# Substitutions in a nanobody against a Sulfolobaceae hydrolase

The starting design was a 123-residue nanobody modelled against oxidized purine nucleoside triphosphate hydrolase from Sulfolobaceae.

Target sequence: MITCLVIIKANNNFLLFIRKKRGLGKGLITFPGGKVKDNEKIEECAIREVKEEVNITIFEPKLVGKIKFYLDDYEAETTYVFVTDKYKGKPEETDEAIPIWLNYIPYEEMWEDDKVWLPLVLEGKKICCEFKFDKNWQEFKGGYCNLCELT

Starting nanobody: QVQLQESGGGLVQAGGSLRLSCTTSGRISRFKQMSWFRQAPGEEREFVGAIFISNGNTYYADSVKGRFTISRDNAKNTFYLQMNSLKTEDTAVYYCAALLRGARDYDGPGYYWGQGTQVTVSS

Predicted structure:
Amino acid sequence: MITCLVIIKANNNFLLFIRKKRGLGKGLITFPGGKVKDNEKIEECAIREVKEEVNITIFEPKLVGKIKFYLDDYEAETTYVFVTDKYKGKPEETDEAIPIWLNYIPYEEMWEDDKVWLPLVLEGKKICCEFKFDKNWQEFKGGYCNLCELT
Amino acid sequence: QVQLQESGGGLVQAGGSLRLSCTTSGRISRFKQMSWFRQAPGEEREFVGAIFISNGNTYYADSVKGRFTISRDNAKNTFYLQMNSLKTEDTAVYYCAALLRGARDYDGPGYYWGQGTQVTVSS
């Protein structure tokens, strides 16, 4: 499965988070994103998902991360992480998400592995990560991120 | 492995109150989140609310906001769902579910689930 994730930056170190309203993991805080559709480029996924989830248009999303998620050594998902500071519109709540501007990172309400990759991206690094899980996603077994050239 | 057991379900009149309990075998410090879900016959499972373990913050579905409250007793390894101003549409099987701190929840269950307890609200 291939997904996108979009970090939208605003003035004074604000980032646009969402609180999930649907699916498993409801109530957690994350960034806008979702599954890449058939015949869709990952940049198109980033633009589409932000519009669908919080009703804003982003421009010039830059690819900054590629995260592979493994379950019992099976590669289950690759997430492409984008950053942009160029957007138009005011974020709005939808059926999918509640938008939240924060100038701090609410790690305690986010997925635990975000602590590993997010600081590196916010420092301006481009990263490739591998995160491993077992017990049907119930247990994080470890992971790492390296600097990488993203294509 | 984590085991969860709900209790406290039953029959209650509309406008009444009921408190559900969820007792866990696992250490609460291992959890990222504990959640309540419900499922009415012929419907998909619906999120009710959640509590984040490390900061105690709660989040509720719009349909129950202001009427339901999640709390915990760490000494008893127990979470509670206090349900007030009950409506007939609150009739469902209620489940507690735990998400461990290291869990992920992509295309599969990252939660441990209880077996559920029936709540029936009569008019």
């Amino acid at each position: 499965m291939i997904t996108c994730l979009v970090i939208i930056k605003a003035n004074n170190n604000f980032l646009l988070f969402i609180r999930k309203k649907r699916g498993l993991g409801k109530g957690l805080i994350t960034f806008p994103g979702g599954k890449v559709k058939d015949n869709e480029k990952i940049e198109e996924c980033a633009i589409r998902e932000v519009k669908e989830e919080v009703n804003i248009t982003i421009f010039e999303p830059k690819l900054v991360g590629k995260i592979k998620f493994y379950l019992d050594d099976y590669e289950a998902e690759t997430t492409y992480v984008f950053v942009t500071d160029k957007y138009k519109g005011k974020p709005e709540e939808t059926d999918e998400a509640i938008p939240i501007w924060l100038n701090y990172i609410p790690y305690e309400e986010m997925w635990e592995d975000d602590k590993v990759w997010l600081p590196l991206v916010l420092e301006g690094k481009k990263i490739c990560c591998e995160f491993k899980f077992d017990k049907n996603w119930q247990e994080f077994k470890g992971g790492y991120c390296n600097l990488c050239e993203l294509t | 492995q984590v085991q969860l057991q709900e209790s406290g379900g039953g029959l209650v009149q509309a406008g009444g109150s009921l408190r559900l309990s969820c007792t866990t075998s696992g250490r609460i410090s291992r959890f990222k989140q504990m959640s309540w879900f419900r499922q009415a016959p012929g419907e998909e499972r619906e999120f009710v609310g959640a509590i984040f373990i490390s900061n105690g913050n709660t989040y509720y579905a719009d349909s129950v906001k202001g009427r339901f409250t999640i709390s915990r007793d760490n000494a008893k390894n127990t979470f509670y769902l206090q349900m007030n101003s009950l409506k007939t549409e609150d009739t469902a099987v209620y489940y507690c579910a735990a998400l461990l701190r290291g869990a992920r929840d992509y295309d599969g269950p990252g939660y441990y689930w209880g077996q559920g307890t029936q709540v029936t609200v009569s008019s």

Nothing here was measured, as every structure and outcome came from computational prediction. Numbering runs sequentially along each chain and follows no antibody scheme.

All three binding loops met the target. Lys32 of CDR1 and Arg101 of CDR3 paired with the target's Glu112, while CDR2 lay against its Gly27, Leu28, Glu108 and Glu109. Arg104 of CDR3 reached a group of aromatic and acidic target side chains.

Each candidate carried one or two nanobody substitutions and was compared with the parent sequence, meaning the best design up to that point.

## Serine in place of Leu99, leucine in place of Arg104

In CDR3, Leu99 rested on the target's Leu28 and Trp111. Arg104 lay against target aromatics, including Phe69 and Trp111, and formed salt bridges with Asp113 and Asp114.

Against the parent sequence, predicted binding was far weaker. No reliable pose emerged. Losing both nonpolar packing and charge pairing probably hurt, though the two effects could not be separated.

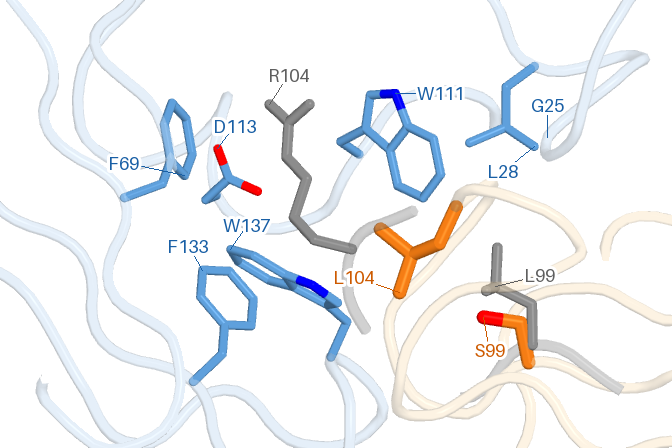
Ser99 and Leu104 (orange) and the old side chains (gray), overlaid on the parent pose near target Leu28, Trp111 and Asp113 (blue). Here and below, any dashes link polar atoms that lie close in one sampled model; the description keeps to bonds found in a majority of the models.

## Tyrosine in place of Phe52, aspartate in place of Asn57

In CDR2, Phe52 touched the target's Gly27, Leu28 and Glu109, and Asn57 hydrogen-bonded to that same glutamate.

With these substitutions, engagement was expected to be severely impaired. The nanobody could not be placed with confidence. Aspartate may have repelled the glutamate, and the added hydroxyl may have fitted poorly.

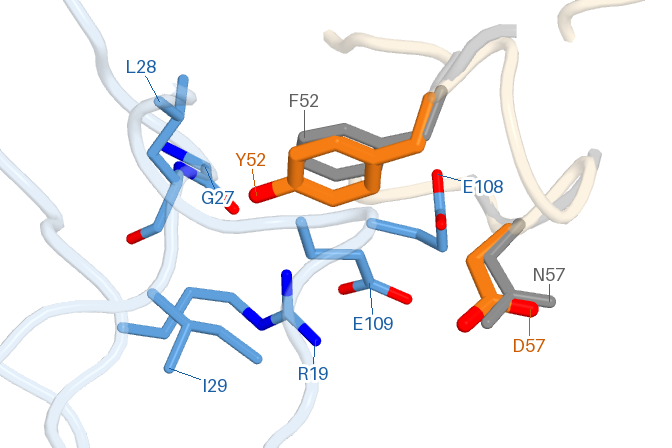
Tyr52 and Asp57 overlaid on the parent pose near target Leu28 and Glu109.

## Phenylalanine in place of Arg101, glutamate in place of Gly102

Arg101 formed a salt bridge with the target's Glu112, and its CDR3 neighbor Gly102 shared a backbone hydrogen bond with target Phe140.

The prediction for this pair was that binding went sharply down. The pose was uncertain, but removing a positive charge and adding a negative one plausibly suited this acidic patch badly.

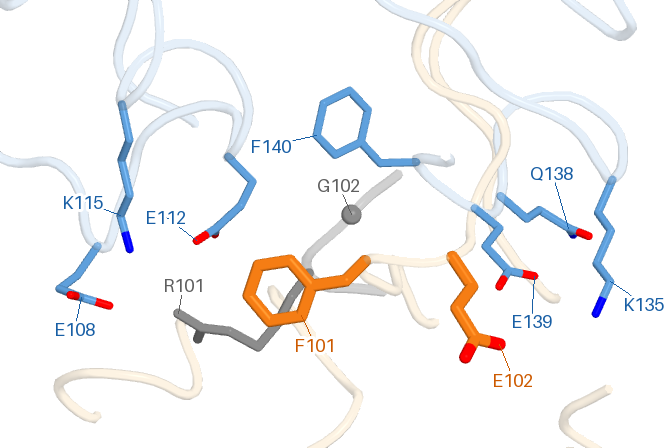
Phe101 and Glu102 overlaid on the parent pose near target Glu112 and Phe140.

## Tryptophan in place of Lys32, lysine in place of Asn57

Besides pairing with the target's Glu112, Lys32 hydrogen-bonded to its backbone at Tyr107 and Met110. Asn57 bonded to target Glu109.

According to the model, this candidate likely diminished binding greatly. It gave no dependable pose. Tryptophan cannot reproduce lysine's charged, multiple hydrogen bonding, although either substitution could have been responsible.

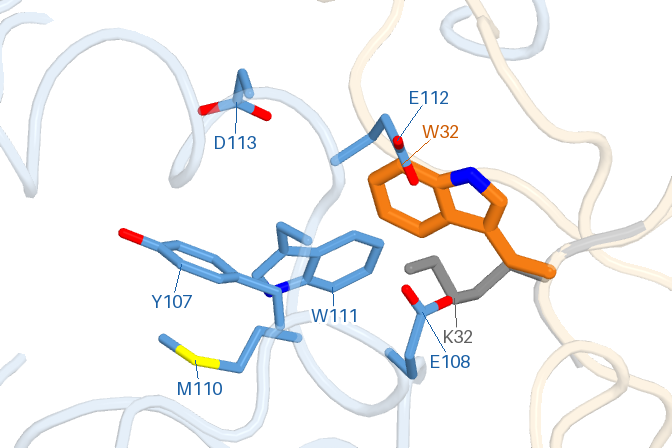
Trp32 overlaid on the parent pose near target Tyr107, Met110 and Glu112.

## Tyrosine in place of Ala103

The small Ala103 in CDR3 touched the target's Gln138.

Compared with the parent sequence, predicted binding was stronger, and the substitution was carried forward. Tyr103 lay against the target's Trp111 and Trp137. This aromatic packing may have outweighed the backbone hydrogen bonds lost by nanobody Gly102 and Arg104.

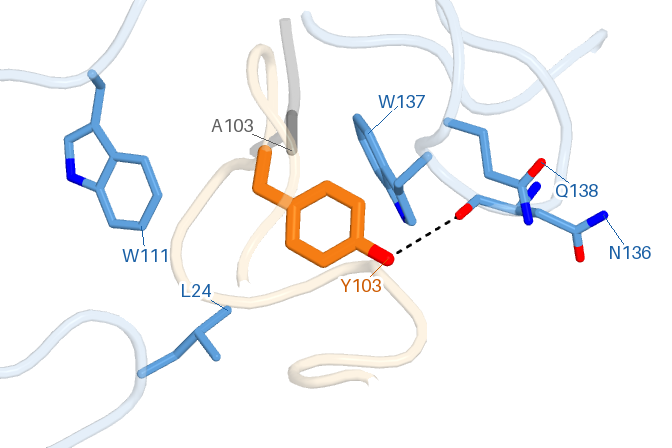
Tyrosine in place of Ala103, with target Trp111, Trp137 and Gln138.

## Leucine in place of Pro109

In the new parent sequence, Pro109 of CDR3 rested on the target's Asn136 and Trp137.

With leucine there, engagement was expected to be greatly impaired. The pose shifted, and Leu109 only grazed those residues and target Gln138. Proline's rigid ring may have supported this particular version of the loop, which carried Tyr103.

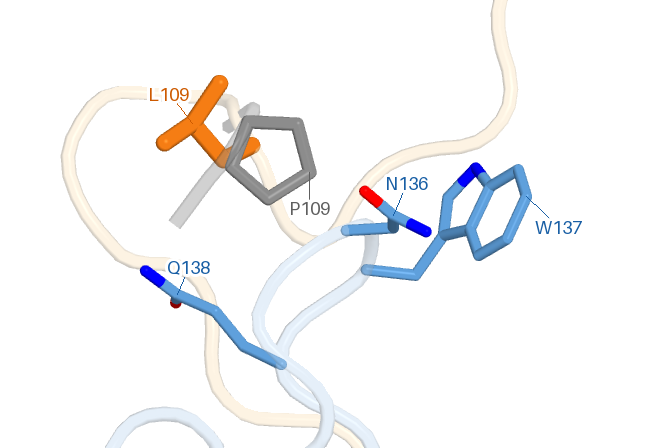
Leucine in place of Pro109, with target Asn136, Trp137 and Gln138.

## Tryptophan in place of Tyr111

Tyr111 of CDR3 leaned on the target's Leu24 and hydrogen-bonded to its backbone at Gly25.

The computed call was that binding fell steeply. No trustworthy pose was found. Tryptophan is bulkier and lacks the hydroxyl, so it may have fitted this target loop poorly.

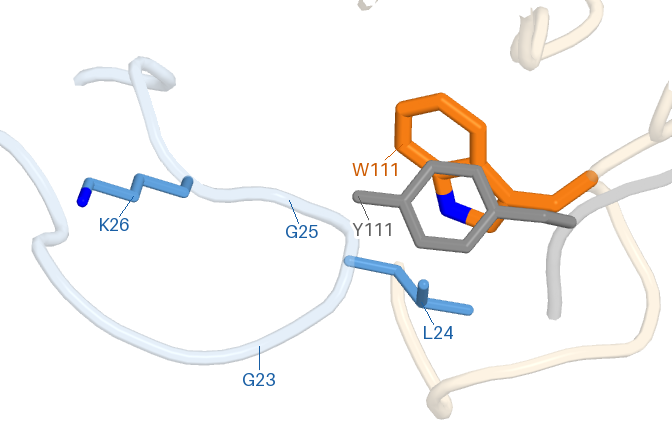
Tryptophan in place of Tyr111, with target Leu24 and Gly25.

## Histidine in place of both Tyr59 and Arg101

Tyr59 of CDR2 lay against the target's Arg19 and Gly27, while Arg101 paired with its Glu112.

The model indicated that binding was likely much diminished. The placement was unresolved. Histidine is short and mostly neutral, so it probably replaced arginine poorly, though the smaller ring at position 59 may also have mattered.

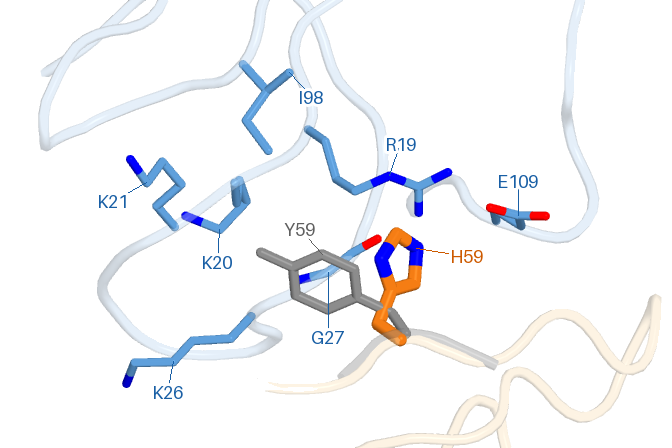
His59 overlaid on the parent pose near target Arg19, Gly27 and Ile98.

## Glutamate in place of Tyr106

Tyr106 of CDR3 touched the target's Met1, Thr3 and Lys35.

Predicted binding was about equivalent to that of the parent sequence, which was retained. Glu106 formed a salt bridge with the target's Lys20, perhaps offsetting the lost ring contacts.

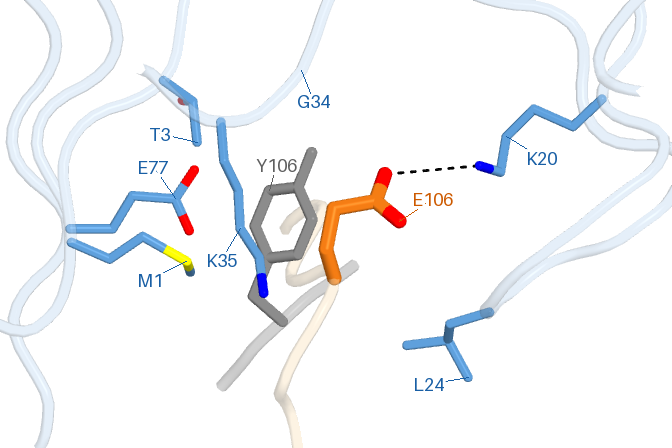
Glutamate in place of Tyr106, with target Met1, Lys20 and Lys35.

## Valine in place of Leu100, proline in place of Gly102

Within CDR3, Leu100 contacted the target's Gln138, and Gly102 now only brushed its Glu112 and Phe133.

With this pair, engagement was expected to be preserved, and the parent sequence stayed. Val100 made no lasting contact, whereas Pro102 met the target's Trp111 and shared a backbone hydrogen bond with its Glu112. Gains and losses apparently balanced.

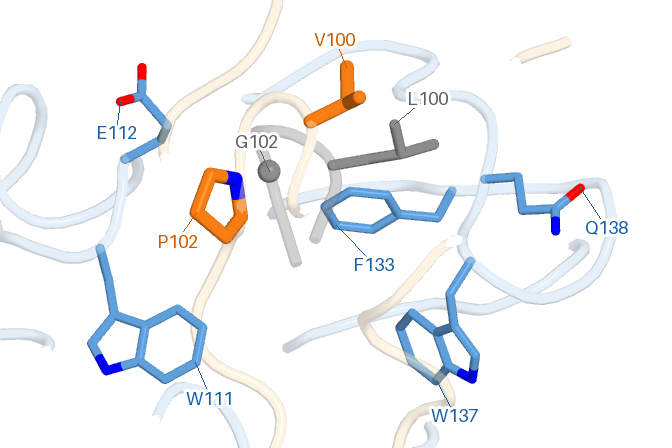
Val100 and Pro102, with target Trp111, Glu112 and Gln138.

## Serine in place of both Arg101 and Arg104

These CDR3 arginines formed salt bridges with the target's Glu112, Asp113 and Asp114, and Arg104 also lay against its Phe69 and Trp111.

Here the prediction put binding far down. No convincing pose remained. Short, neutral serines presumably could neither complement the acids nor reach the rings.

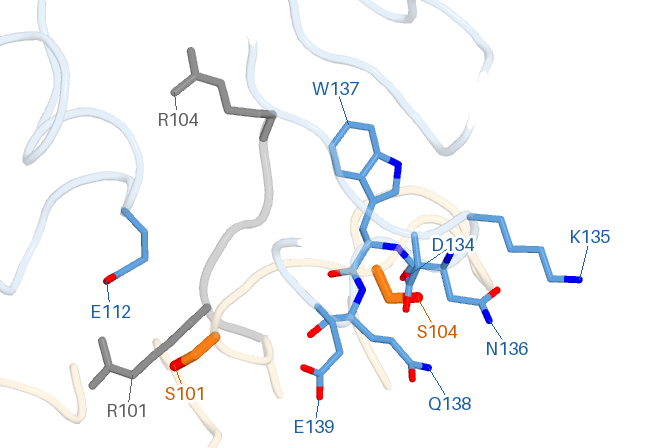
Ser101 and Ser104 overlaid on the parent pose near target Glu112 and Trp137.

## Tyrosine in place of Ser54, isoleucine in place of Leu100

Ser54 of CDR2 touched the target's Glu108 and hydrogen-bonded to its backbone. Leu100 contacted target Gln138.

By the model's account, the pair likely diminished binding. Tyr54 kept the contact without the hydrogen bond, and Ile100 had no stable partner. Because valine had been tolerated at position 100, bulk at 54 was a plausible cause, though it was not isolated.

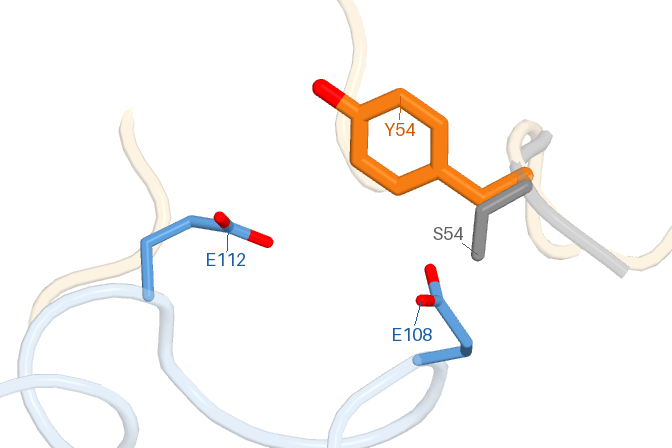
Tyrosine in place of Ser54, with target Glu108 and Glu112.

## Histidine in place of Phe52

The CDR2 ring of Phe52 covered the target's Gly27, Leu28 and Glu109.

Relative to the parent sequence, predicted binding was far weaker, with no reliable pose. Together with the earlier tyrosine-containing candidate, this suggested that the patch preferred a wholly nonpolar ring.

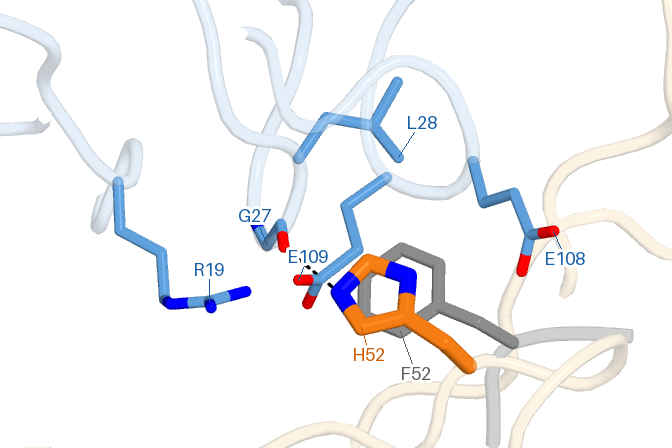
Histidine in place of Phe52, with target Gly27, Leu28 and Glu109.

## Tyrosine in place of Asn55, arginine in place of Asn57

Both CDR2 asparagines hydrogen-bonded to the target's Glu109, and Asn55 also touched its Glu108.

With both replaced, engagement was expected to be badly impaired. Tyr55 still touched target Glu108, while Arg57 formed a salt bridge with the target's Glu109 but approached its Arg19. That repulsion and the loss of the amide hydrogen bonds may have outweighed the new charge pair.

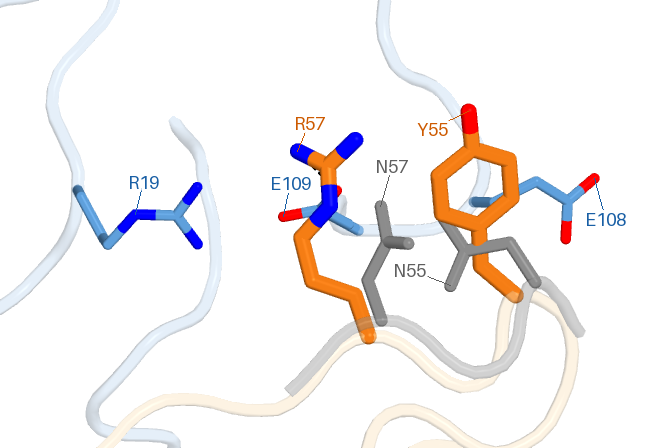
Tyr55 and Arg57, with target Arg19, Glu108 and Glu109.

## Valine in place of Lys32, arginine in place of Gly102

Lys32 bonded to the target's backbone at Tyr107, Glu108 and Met110 and paired with its Glu112. Gly102 made only glancing contact.

The modelled verdict was that binding dropped heavily. The pose was undetermined. Valine could supply none of lysine's polar bonds, and arginine may also have crowded CDR3.

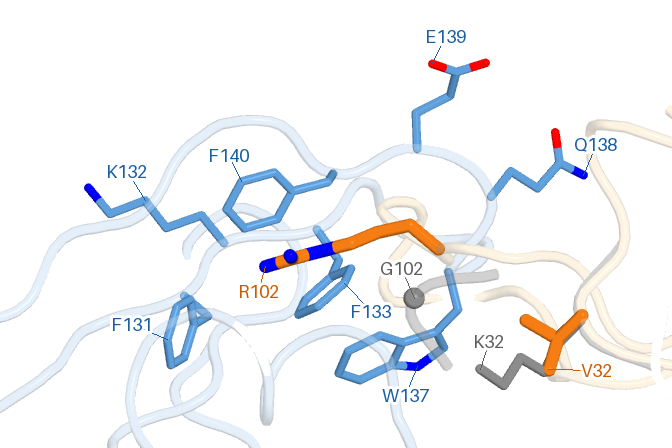
Val32 and Arg102 overlaid on the parent pose, with target Phe133, Trp137 and Phe140.

## Isoleucine in place of Met34, glycine in place of Ser54

Met34 of CDR1 had no consistent target contact, while Ser54 bonded to the backbone of target Glu108.

From what the model showed, the pair likely enhanced binding, and both substitutions were carried forward. Ile34 likewise lacked a steady partner, and Gly54 scarcely reached the target. Elsewhere, Arg101 gained a salt bridge with target Glu108. Glycine's flexibility or altered packing within the nanobody may have let the loops resettle, but the local contacts did not explain the gain.

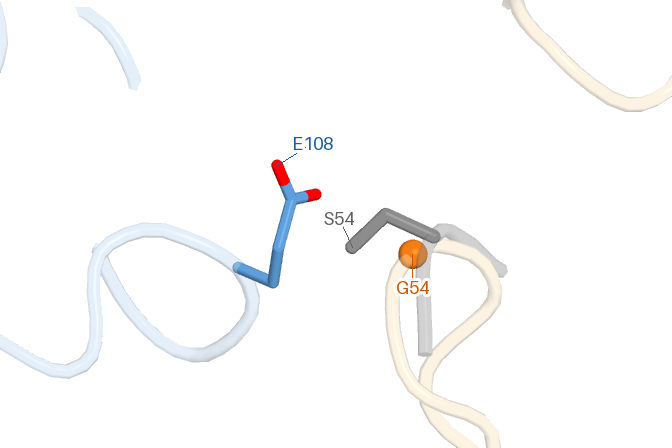
Glycine in place of Ser54, with target Glu108.

## Alanine in place of Tyr103, leucine in place of Pro109

In this parent sequence, Tyr103 lay against the target's Phe69, Asp113 and Phe133, and Pro109 touched its Gln138.

Against that parent, predicted binding was stronger, and both substitutions were kept. The pose shifted, with Ala103 meeting target Gln138 and Leu109 meeting target Trp137. Arg104 regained contact with target Phe133, and framework Asp62 paired with target Lys21. Leu109 had fared badly alongside Tyr103, so the smaller alanine may have let the loop accommodate it, although positions 34 and 54 had also changed since then.

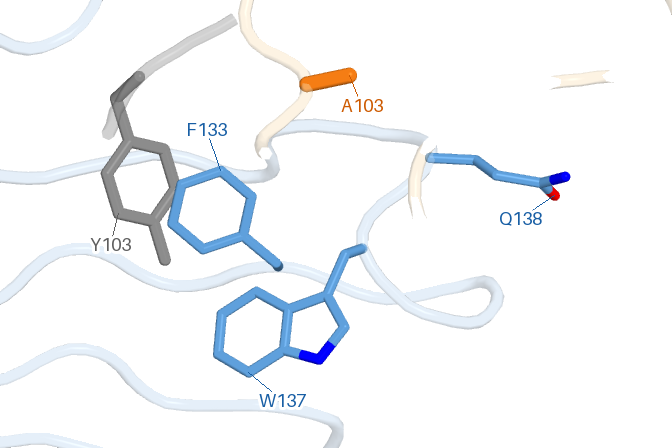
Alanine in place of Tyr103, with the parent overlaid on the new pose near target Phe133, Trp137 and Gln138.

## The resulting design and what the target wants

That last candidate was the best overall, with predicted binding far stronger than at the start. It carried isoleucine in place of Met34, glycine in place of Ser54 and leucine in place of Pro109, and its interface was modelled with confidence.

Final nanobody: QVQLQESGGGLVQAGGSLRLSCTTSGRISRFKQISWFRQAPGEEREFVGAIFIGNGNTYYADSVKGRFTISRDNAKNTFYLQMNSLKTEDTAVYYCAALLRGARDYDGLGYYWGQGTQVTVSS

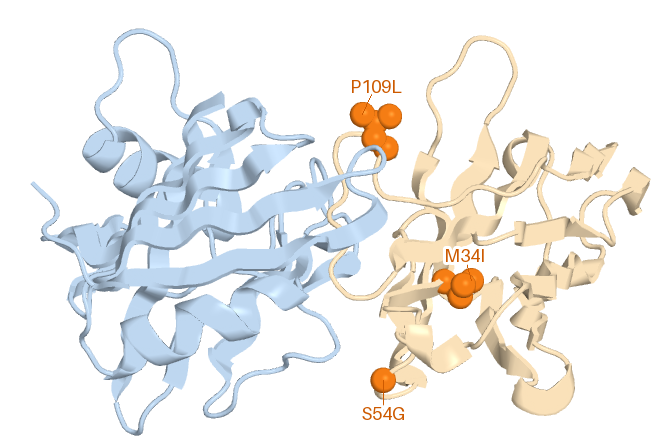
The final complex, with the target pale blue, the nanobody pale orange and side chains differing from the start as orange spheres.

The predictions favored long, positive side chains facing the target's acidic stretch from Glu108 to Asp114. On the nanobody, Lys32 supplied charge and hydrogen bonds to the target backbone, Arg101 bridged glutamates, and Arg104 combined a salt bridge with packing against aromatic rings. In CDR2, they favored nonpolar Phe52, the compact amides Asn55 and Asn57, and the ring of Tyr59. Apart from Phe52, the evidence for these positions came from paired substitutions.

Nanobody positions 100, 102 and 106 tolerated some change, while 103 and 109 were best chosen together. The predictions argued against removing the positive charges, putting a polar ring at 52, enlarging Tyr111 to tryptophan and, less certainly, adding bulk at 54.